Design review: a helical minibinder against a PemK/MazF family toxin

The target is a type II toxin-antitoxin system toxin of the PemK/MazF family; the sequence below may be one domain of it. Many toxins of this family cut RNA and are held in check by a partner antitoxin. The binder is an 86-residue helical minibinder. Every structure, contact and ranking described here is computed, and none has been measured in an experiment.

Target sequence: MTSLSAGDVVWADFDPIRGSEQGGVRPAIVLTALEFHQVSAKAVVCPVTRNPGLWPTKIRLPETMKTQGFVLADQIRTLHRSERGFRFIEHAPDEVLADVRAIVGSILGISG

Starting binder sequence: DEEEGASSRRARRLKWRLLKVAFDFLEDEPIRKRVLKRAGISEERFERLYERYKNSGEDSFFDDPATKRAAMRLMEAFLEFMAKNQ

A model of the two together, with the target as the first chain:
């Protein structure tokens, strides 16, 4: 069984959705640590979109990655990994994960 | 004032989404026990908090100061646990 760790990018099925959430099968960056996935079937993820549209909490993925697009940190979700068809793509650079976590933390007013 | 109001409302909506993420994840008892211990929240209080969440919306949940404080402690503990591998 493949171990999934924080910073991994996976394909995941985001349907069903609500409102303006990003749906369909798309890349997502995993925020939950490997230790977490050893005791839970779930993961916390943020979806990736290729649409260059509106800004507010988009993090552009470096051109060095296989996955292209923007991480939507404000569309953070908890998903069941097997039920959502998680399939590993690549491991993102540490700075990408750090940027995503920083934005999520700022939503709560937490700096550290 | 309108910009400040809109920013505050966006922040409340995003906090609500993160709270949902936390509750969905904390359905797993082993994870919940560790997070609640770190947050200093009893299982009984968690159950009451979760019931209020299920019966509330983003506009009403955070209005009660005690509920807000407990929810913020819970989310903070959850994010810390999620990030540290420990």
């Amino acid at each position: 069984m493949t171990s999934l760790s924080a910073g991994d990018v996976v394909w995941a099925d985001f349907d069903p959705i609500r409102g303006s959430e990003q749906g369909g099968v798309r890349p997502a960056i995993v925020l939950t640590a490997l230790e977490f996935h050893q005791v839970s079937a779930k993961a916390v993820v943020c979806p990736v979109t290729r649409n260059p549209g509106l800004w507010p909490t988009k993090i552009r993925l470096p051109e060095t990655m296989k996955t292209q697009g923007f991480v939507l940190a404000d569309q953070i979700r908890t998903l069941h990994r097997s039920e959502r068809g998680f399939r590993f793509i690549e491991h993102a650079p540490d700075e990408v994960l750090a940027d995503v976590r920083a934005i999520v933390g700022s939503i709560l007013g937490i700096s550290g | 004032d309108e910009e400040e109001g809109a920013s505050s409302r966006r922040a409340r909506r995003l906090k609500w989404r993160l709270l949902k993420v936390a509750f969905d994840f904390l359905e797993d008892e082993p994870i919940r026990k560790r997070v609640l211990k770190r947050a200093g929240i009893s299982e009984e209080r968690f159950e009451r908090l979760y019931e209020r969440y299920k019966n509330s919306g983003e506009d009403s949940f955070f209005d009660d100061p005690a509920t807000k404080r407990a929810a913020m402690r819970l989310m903070e503990a959850f994010l810390e646990f999620m990030a540290k591998n420990q």

The target's site is a greasy surface with a polar rim. Its nonpolar part includes F36, V44, I76, I107 and L108, while E21, S40, K42, D74 and R77 supply charge and hydrogen-bonding groups. In the starting model, the binder's helix 1 supplies most of the contacts, running from L14 to E27. Helix 4 adds a nonpolar face, with M72, M75 and L79 against the target's L108, and F81 and M82 near F36. I31, on helix 2, also meets F36. Each round below makes one or more substitutions in the template, meaning the best design so far.

The first round combines F25L, E27Q, R34Q and M82Q. In the template, the binder's F25 fills a pocket lined by the target's T32, F36, K42, A43, V44 and T78, and E27 forms a salt bridge with K42. M82 rests against T32, F36 and V44, while R34 has no steady contact. The combination ranks far lower, and the template stays as it is. The model finds no reliable placement for the variant, so there are no new contacts to read. A likely reason is the combined loss of an aromatic ring, a charge and a nonpolar side chain, though the round can't say which matters most.

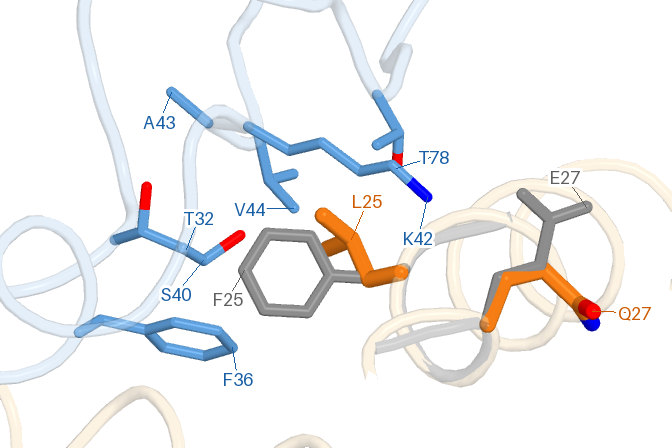
Close-up of F25L and E27Q laid onto the earlier design's pose, with the old side chains gray, the new ones orange and the target's T32, F36, S40, K42, A43, V44 and T78 blue. Only one of the repeated predictions is pictured each time, with dashes for its possible hydrogen bonds; some don't hold up in repeat predictions, and the text doesn't count them.

The second round pairs D28T with R34L. The binder's D28, in the loop after helix 1, hydrogen-bonds to the target's S40; R34 again touches nothing steadily. The pair is predicted to weaken binding severely, and the template is kept. No trustworthy bound arrangement emerges. Threonine can still hydrogen-bond but has no negative charge, which may matter with K42 close by; R34L could also contribute.

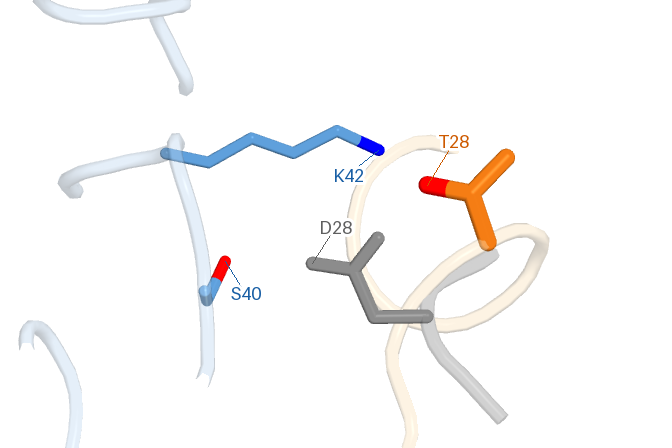
Close-up of D28T laid onto the earlier design's pose, with the target's S40 and K42.

Next come L18F and E27K. The binder's L18 sits against the target's L108, and E27 holds its salt bridge with K42. This variant is expected to reduce affinity by a wide margin, so neither substitution is carried forward. The predicted complex is too uncertain to give contacts. Lysine at 27 would set one positive charge near another, a plausible cause, but the larger ring at 18 changes at the same time and the two effects can't be separated.

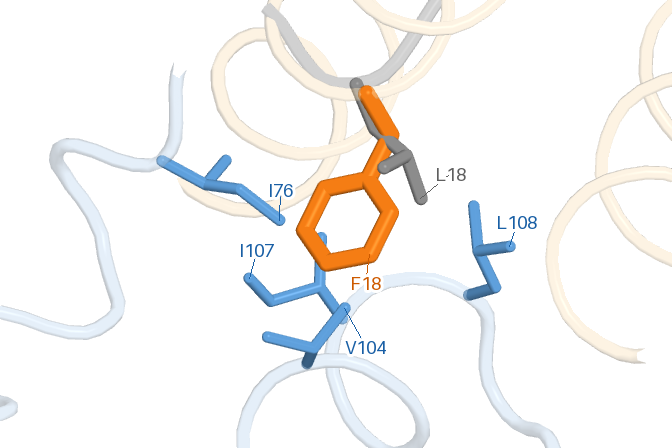
Close-up of L18F laid onto the earlier design's pose, with the target's I76, V104, I107 and L108.

The fourth round joins A11D, R17F, F25Y and M75A. A11 has no steady contact. The binder's R17 forms a salt bridge with the target's E21, and its side chain hydrogen-bonds to the backbone of D74 while lying near Q75 and I76. F25 occupies the pocket described above, and M75 meets L108. The set is predicted to destabilize the complex strongly, and the template does not change. Again the binder has no dependable position. R17F gives up a charge facing an acidic residue, which probably hurts, but three other changes share the result.

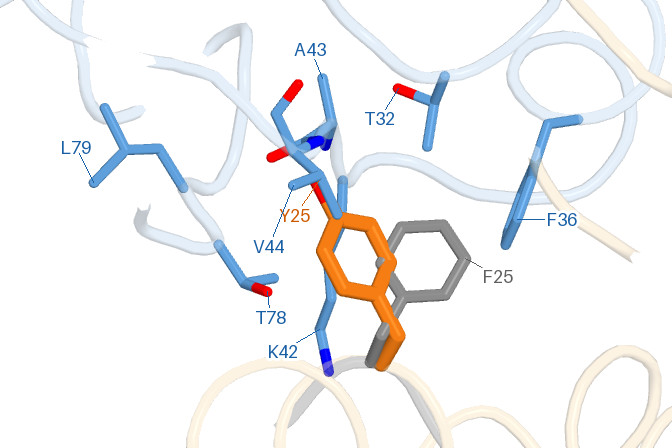
Close-up of F25Y laid onto the earlier design's pose, with the target's T32, F36, K42, A43, V44, T78 and L79.

In the fifth round L14Q stands alone. The binder's L14, on helix 1, lies against the target's D74 and I107, one acidic residue and one nonpolar. The substitution ranks higher and becomes the new template. Q14 keeps both neighbors, and the binder's F78 gains contact with V44. In exchange, K15 no longer meets L108 and R17 loses its salt bridge with E21. The probable benefit is that glutamine is polar enough to suit D74 yet long enough to stay against I107.

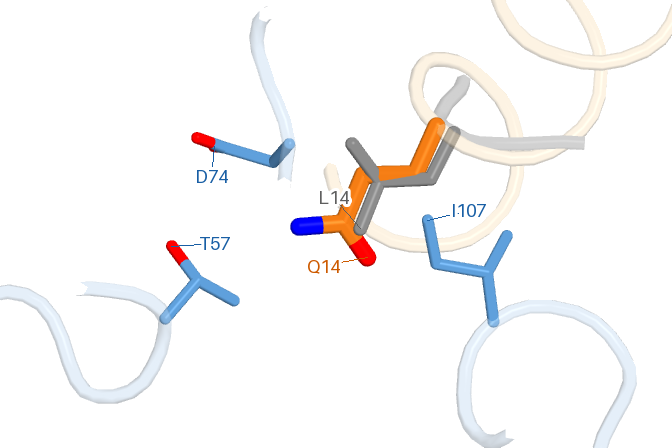
Close-up of L14Q with the target's T57, D74 and I107.

From this template, the sixth round makes K15W, R17Q, A83D and Q86R. The binder's K15 now hydrogen-bonds through its side chain to the backbone of the target's I107, and R17 does the same with the backbone of D74. A83 uses its own backbone to hydrogen-bond to R101, and Q86 lies only loosely near E35. The set ranks far lower and is dropped. The model can't place it with confidence. Tryptophan at 15 removes a positive charge and adds much bulk, a reasonable suspect, though not an isolated one.

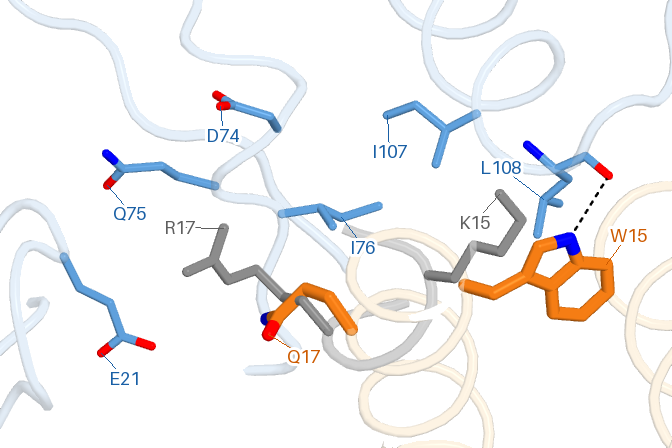
Close-up of R17Q and K15W with the target's E21, D74, Q75, I76, I107 and L108.

The seventh round pairs K20Q with E76Q. The binder's K20 has no steady partner, and E76 sits against the target's I110. The pair ranks level with the template, which is retained. Q20 comes loosely near R18, and Q76 shifts to a slight touch on L108. Both residues make little contact before and after, which fits the unchanged ranking.

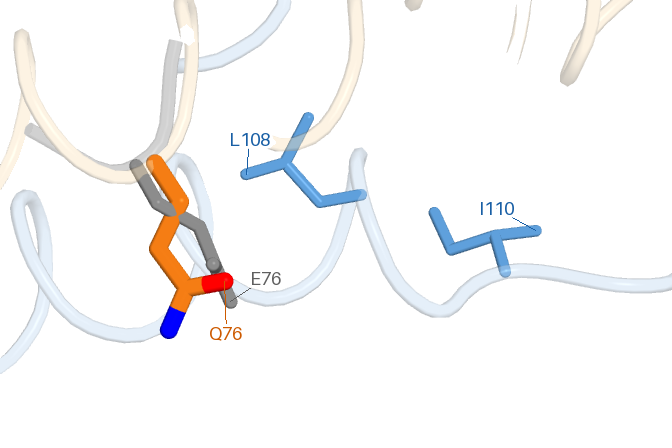
Close-up of E76Q with the target's L108 and I110.

The eighth round is F81W alone. The binder's F81, near the end of helix 4, rests against the target's F36. The substitution is predicted to weaken binding, so the phenylalanine stays. W81 still meets F36 and also reaches E35, so the contact list alone doesn't explain the loss. The extra bulk of tryptophan may fit poorly here.

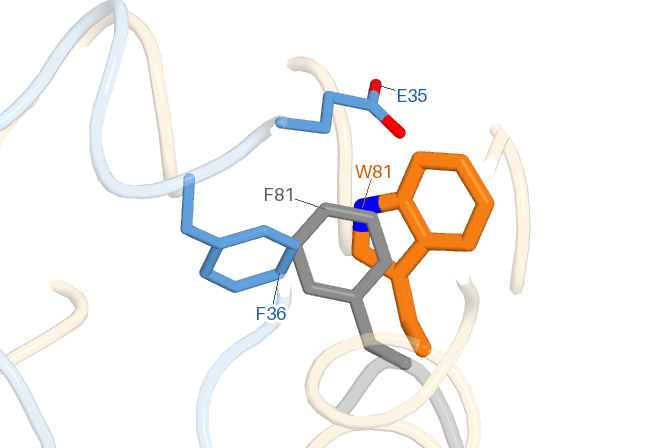
Close-up of F81W with the target's E35 and F36.

K15F follows, also alone. The binder's K15 lies along the target's I107 and hydrogen-bonds to its backbone. The substitution is expected to reduce affinity drastically, and K15 is kept. The modelled pose is lost. Phenylalanine has neither the charge nor the hydrogen-bonding group of lysine, and that is the likeliest reason a nonpolar neighbor such as I107 is not enough to make it welcome.

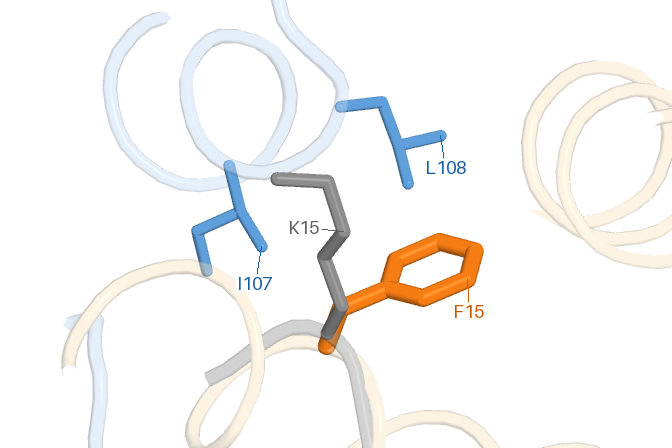
Close-up of K15F laid onto the earlier design's pose, with the target's I107 and L108.

The tenth round combines R17Q and K20Q. The binder's R17 hydrogen-bonds to the backbone of the target's D74 and lies near Q75 and I76, while K20 has no steady contact. The result is a tie, and the template stands. Q17 hydrogen-bonds to the backbone of I76 instead, Q20 comes loosely near R18, and F25 loses its contact with A43. One side-chain hydrogen bond replacing another probably accounts for the even outcome.

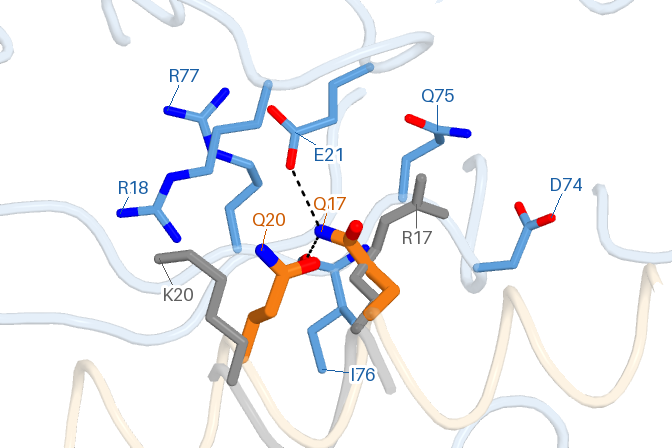
Close-up of R17Q and K20Q with the target's R18, E21, D74, Q75, I76 and R77.

The eleventh round gathers K15Q, D28N, I31V and F81A. K15 holds its bond to the backbone of the target's I107, and D28 bonds to S40 beside K42. The binder's I31, on helix 2, lies against F36 and V39, and F81 meets F36. The group ranks far lower and none of it is carried forward. No credible placement remains. K15Q and D28N each remove a charge while I31V and F81A each trim nonpolar surface; the losses may add up, but no single one can be blamed.

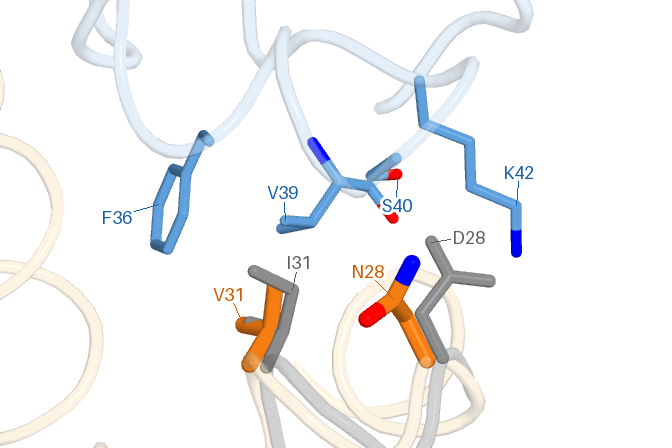
Close-up of I31V and D28N laid onto the earlier design's pose, with the target's F36, V39, S40 and K42.

F81Y is the whole of the twelfth round. The binder's F81 is still against the target's F36. The substitution ranks lower, and phenylalanine remains in the template. Y81 keeps the F36 contact, while F25 loses its touch on A43. Tyrosine's added hydroxyl may be poorly placed beside a nonpolar neighbor, although the contacts show little difference.

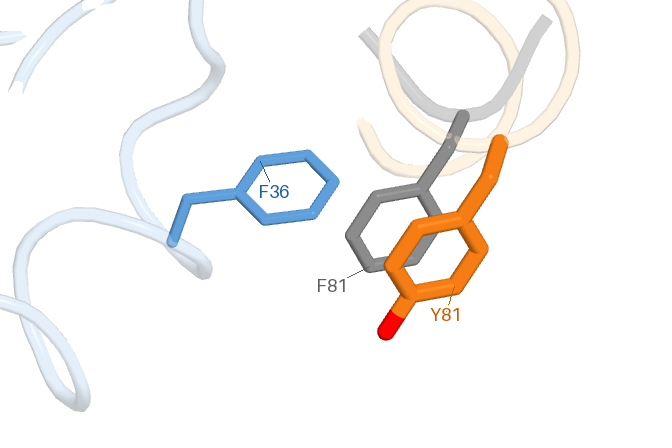
Close-up of F81Y with the target's F36.

The thirteenth round makes R10E, K15R, I31T and E76N together. R10 has no steady contact, K15 bonds to the backbone of the target's I107, I31 rests on F36 and V39, and E76 sits by I110. The combination is predicted to destabilize the complex severely, and the template is unchanged. The binder again lacks a settled pose. I31T puts a polar group where a nonpolar side chain meets F36, a likely contributor among four changes.

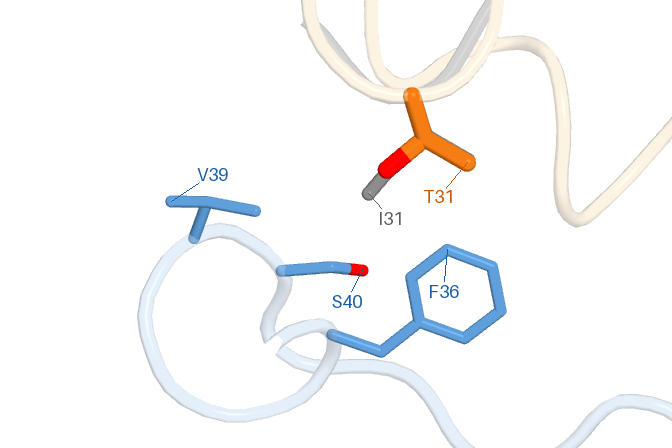
Close-up of I31T laid onto the earlier design's pose, with the target's F36, V39 and S40.

In the fourteenth round D24E and F81A arrive together. The binder's D24 lies against the target's T78, and its backbone hydrogen-bonds to K42; F81 rests on F36. The pair is predicted to strengthen binding and becomes the new template. E24 keeps both of D24's contacts, whereas A81 touches nothing steadily. The contacts don't explain the gain. Alanine may relieve crowding at 81, which would agree with the poorer showing of the larger W and Y, but D24E shares the credit.

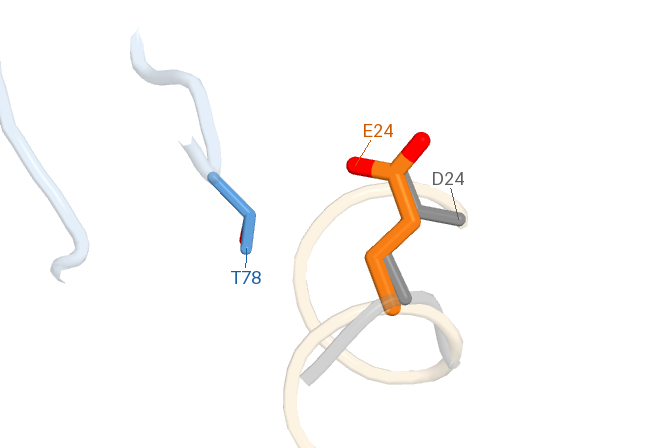
Close-up of D24E with the target's T78.

The fifteenth round is M75I alone. The binder's M75, on helix 4, lies against the target's L108. The substitution ranks lower and is not kept. I75 still meets L108, and K20 even gains a salt bridge with E21, so the contacts leave the drop unexplained. The different shape of isoleucine, branched close to the backbone, may suit this spot less well than flexible methionine.

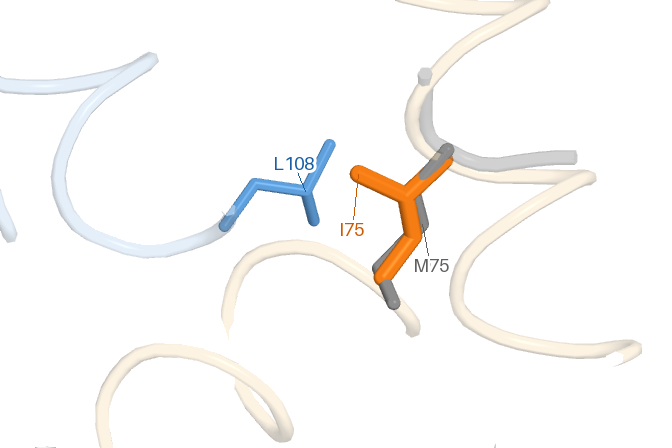
Close-up of M75I with the target's L108.

The sixteenth round brings R17Q, V21T, E24D and N85I. The binder's R17 hydrogen-bonds to the backbone of the target's D74 near Q75. V21 lies against V44, I76 and R77, and its backbone bonds to T78. E24 meets T78, with its backbone bonded to K42, and N85 only loosely approaches A33, L34 and E35. The set is predicted to stabilize the complex further and becomes the template. Q17 now hydrogen-bonds to E21 and to the backbone of I76. T21 keeps its backbone bond to T78 and adds a side-chain bond to the backbone of I76, though it gives up V44. D24 gains a salt bridge with R18, I85 settles against F36, and K20 pairs with E21 while also sitting close to the like-charged R18. D28 loses its bond to S40. Better-matched polar groups and a new nonpolar contact plausibly help, but the four changes can't be ranked against one another.

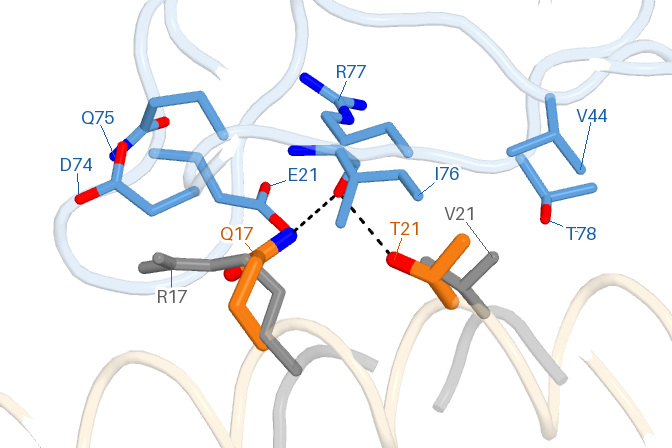
Close-up of V21T and R17Q with the target's E21, V44, D74, Q75, I76, R77 and T78.

The seventeenth round pairs R10L with K15R. R10 has no steady contact, and the binder's K15 hydrogen-bonds through its side chain to the backbone of the target's I110. The pair ranks about equal to the template, which stays. L10 now rests against W55, and R15 lies against I107 without the bond to I110. A nonpolar contact gained for a hydrogen bond lost is a fair reading of the tie.

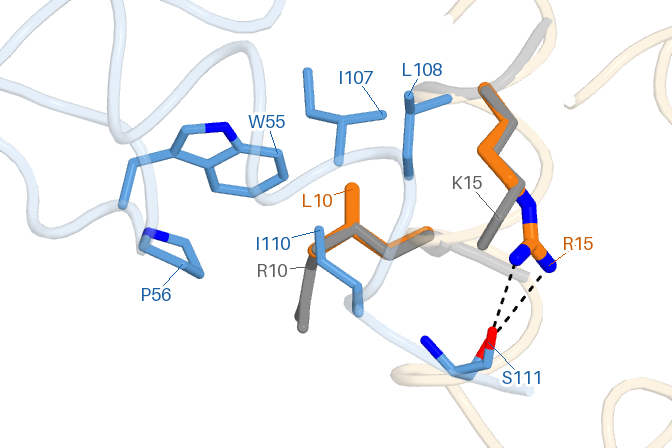
Close-up of K15R and R10L with the target's W55, P56, I107, L108, I110 and S111.

The eighteenth round makes L18W and I31H. The binder's L18 nestles among the target's I76, I107 and L108, and I31 meets F36. The variant is expected to reduce affinity greatly, and both original residues stay. Here the model does show contacts: W18 meets I76, V104 and L108 but not I107, and H31 meets F36 and V39. R10 also reaches W55, and A83 reaches R101. These contacts don't account for so large a fall. Tryptophan's size and histidine's polarity are both possible causes.

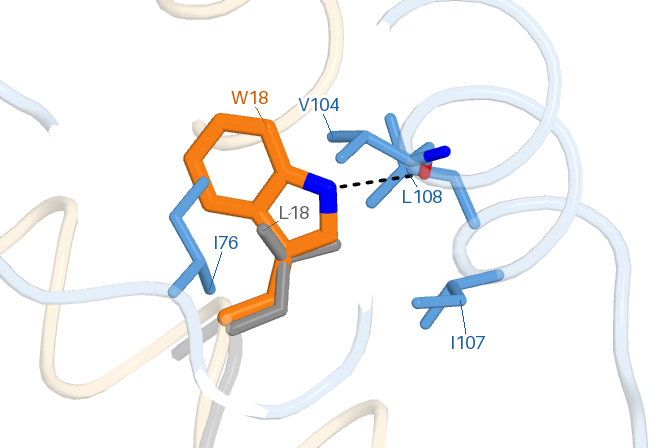
Close-up of L18W with the target's I76, V104, I107 and L108.

The best design overall is therefore the one formed in the sixteenth round. Relative to the start it carries L14Q, R17Q, V21T, F81A and N85I, with position 24 back to aspartate, and it ranks far higher than the starting design.

Final binder sequence: DEEEGASSRRARRQKWQLLKTAFDFLEDEPIRKRVLKRAGISEERFERLYERYKNSGEDSFFDDPATKRAAMRLMEAFLEAMAKIQ

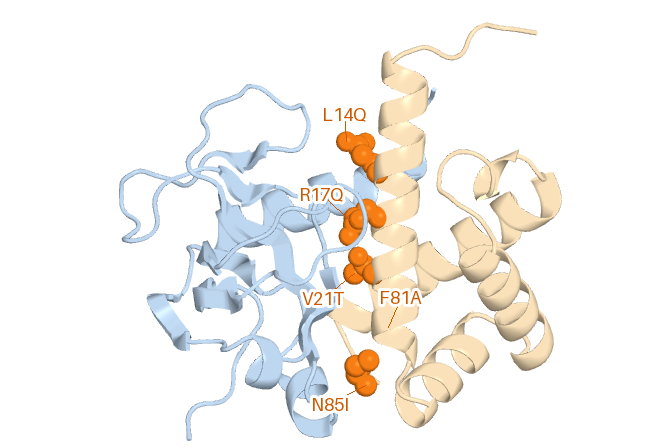
The whole final complex, with the target pale blue, the binder pale orange and the side chains that differ from the start shown as orange spheres.

What this target wants, according to the predictions, is a nonpolar core with polar groups matched around it. The binder's L18, F25, I31, M72, M75 and L79 form much of that core, against the target's F36, V44, I76, I107 and L108. The predictions favor keeping leucine at 18, phenylalanine at 25 and isoleucine at 31. Every replacement seen at these positions falls far behind, but always in company, so the evidence is suggestive rather than clean. At 75, methionine is preferred to isoleucine in a direct comparison. M72 and L79 are never changed, so their importance is inferred only from their contacts with L108.

Along the rim, glutamine at 14 has the clearest support: alone, it improves on leucine between D74 and I107. Position 15 favors a long, positively charged side chain. Lysine is the safe choice, arginine is tolerated in one pairing, and phenylalanine alone is very damaging. At 17, glutamine holds level in one pair and belongs to the final improvement, so arginine's charge does not seem essential. Threonine at 21 is attractive because it can bond to the backbone of I76, but its own share of the gain is unknown. Aspartate and glutamate both appear in improved designs at 24; aspartate has the added salt bridge with R18 in the final model.

Acidic residues at 27 and 28 are worth keeping near K42, although their replacements fail only in combinations. Near F36, the predictions disfavor tryptophan or tyrosine at 81, while alanine there and isoleucine at 85 both occur in designs that rank higher. The main things to avoid are a bulky aromatic at 15, larger aromatics at 81, and the loss of several core or charged contacts at once.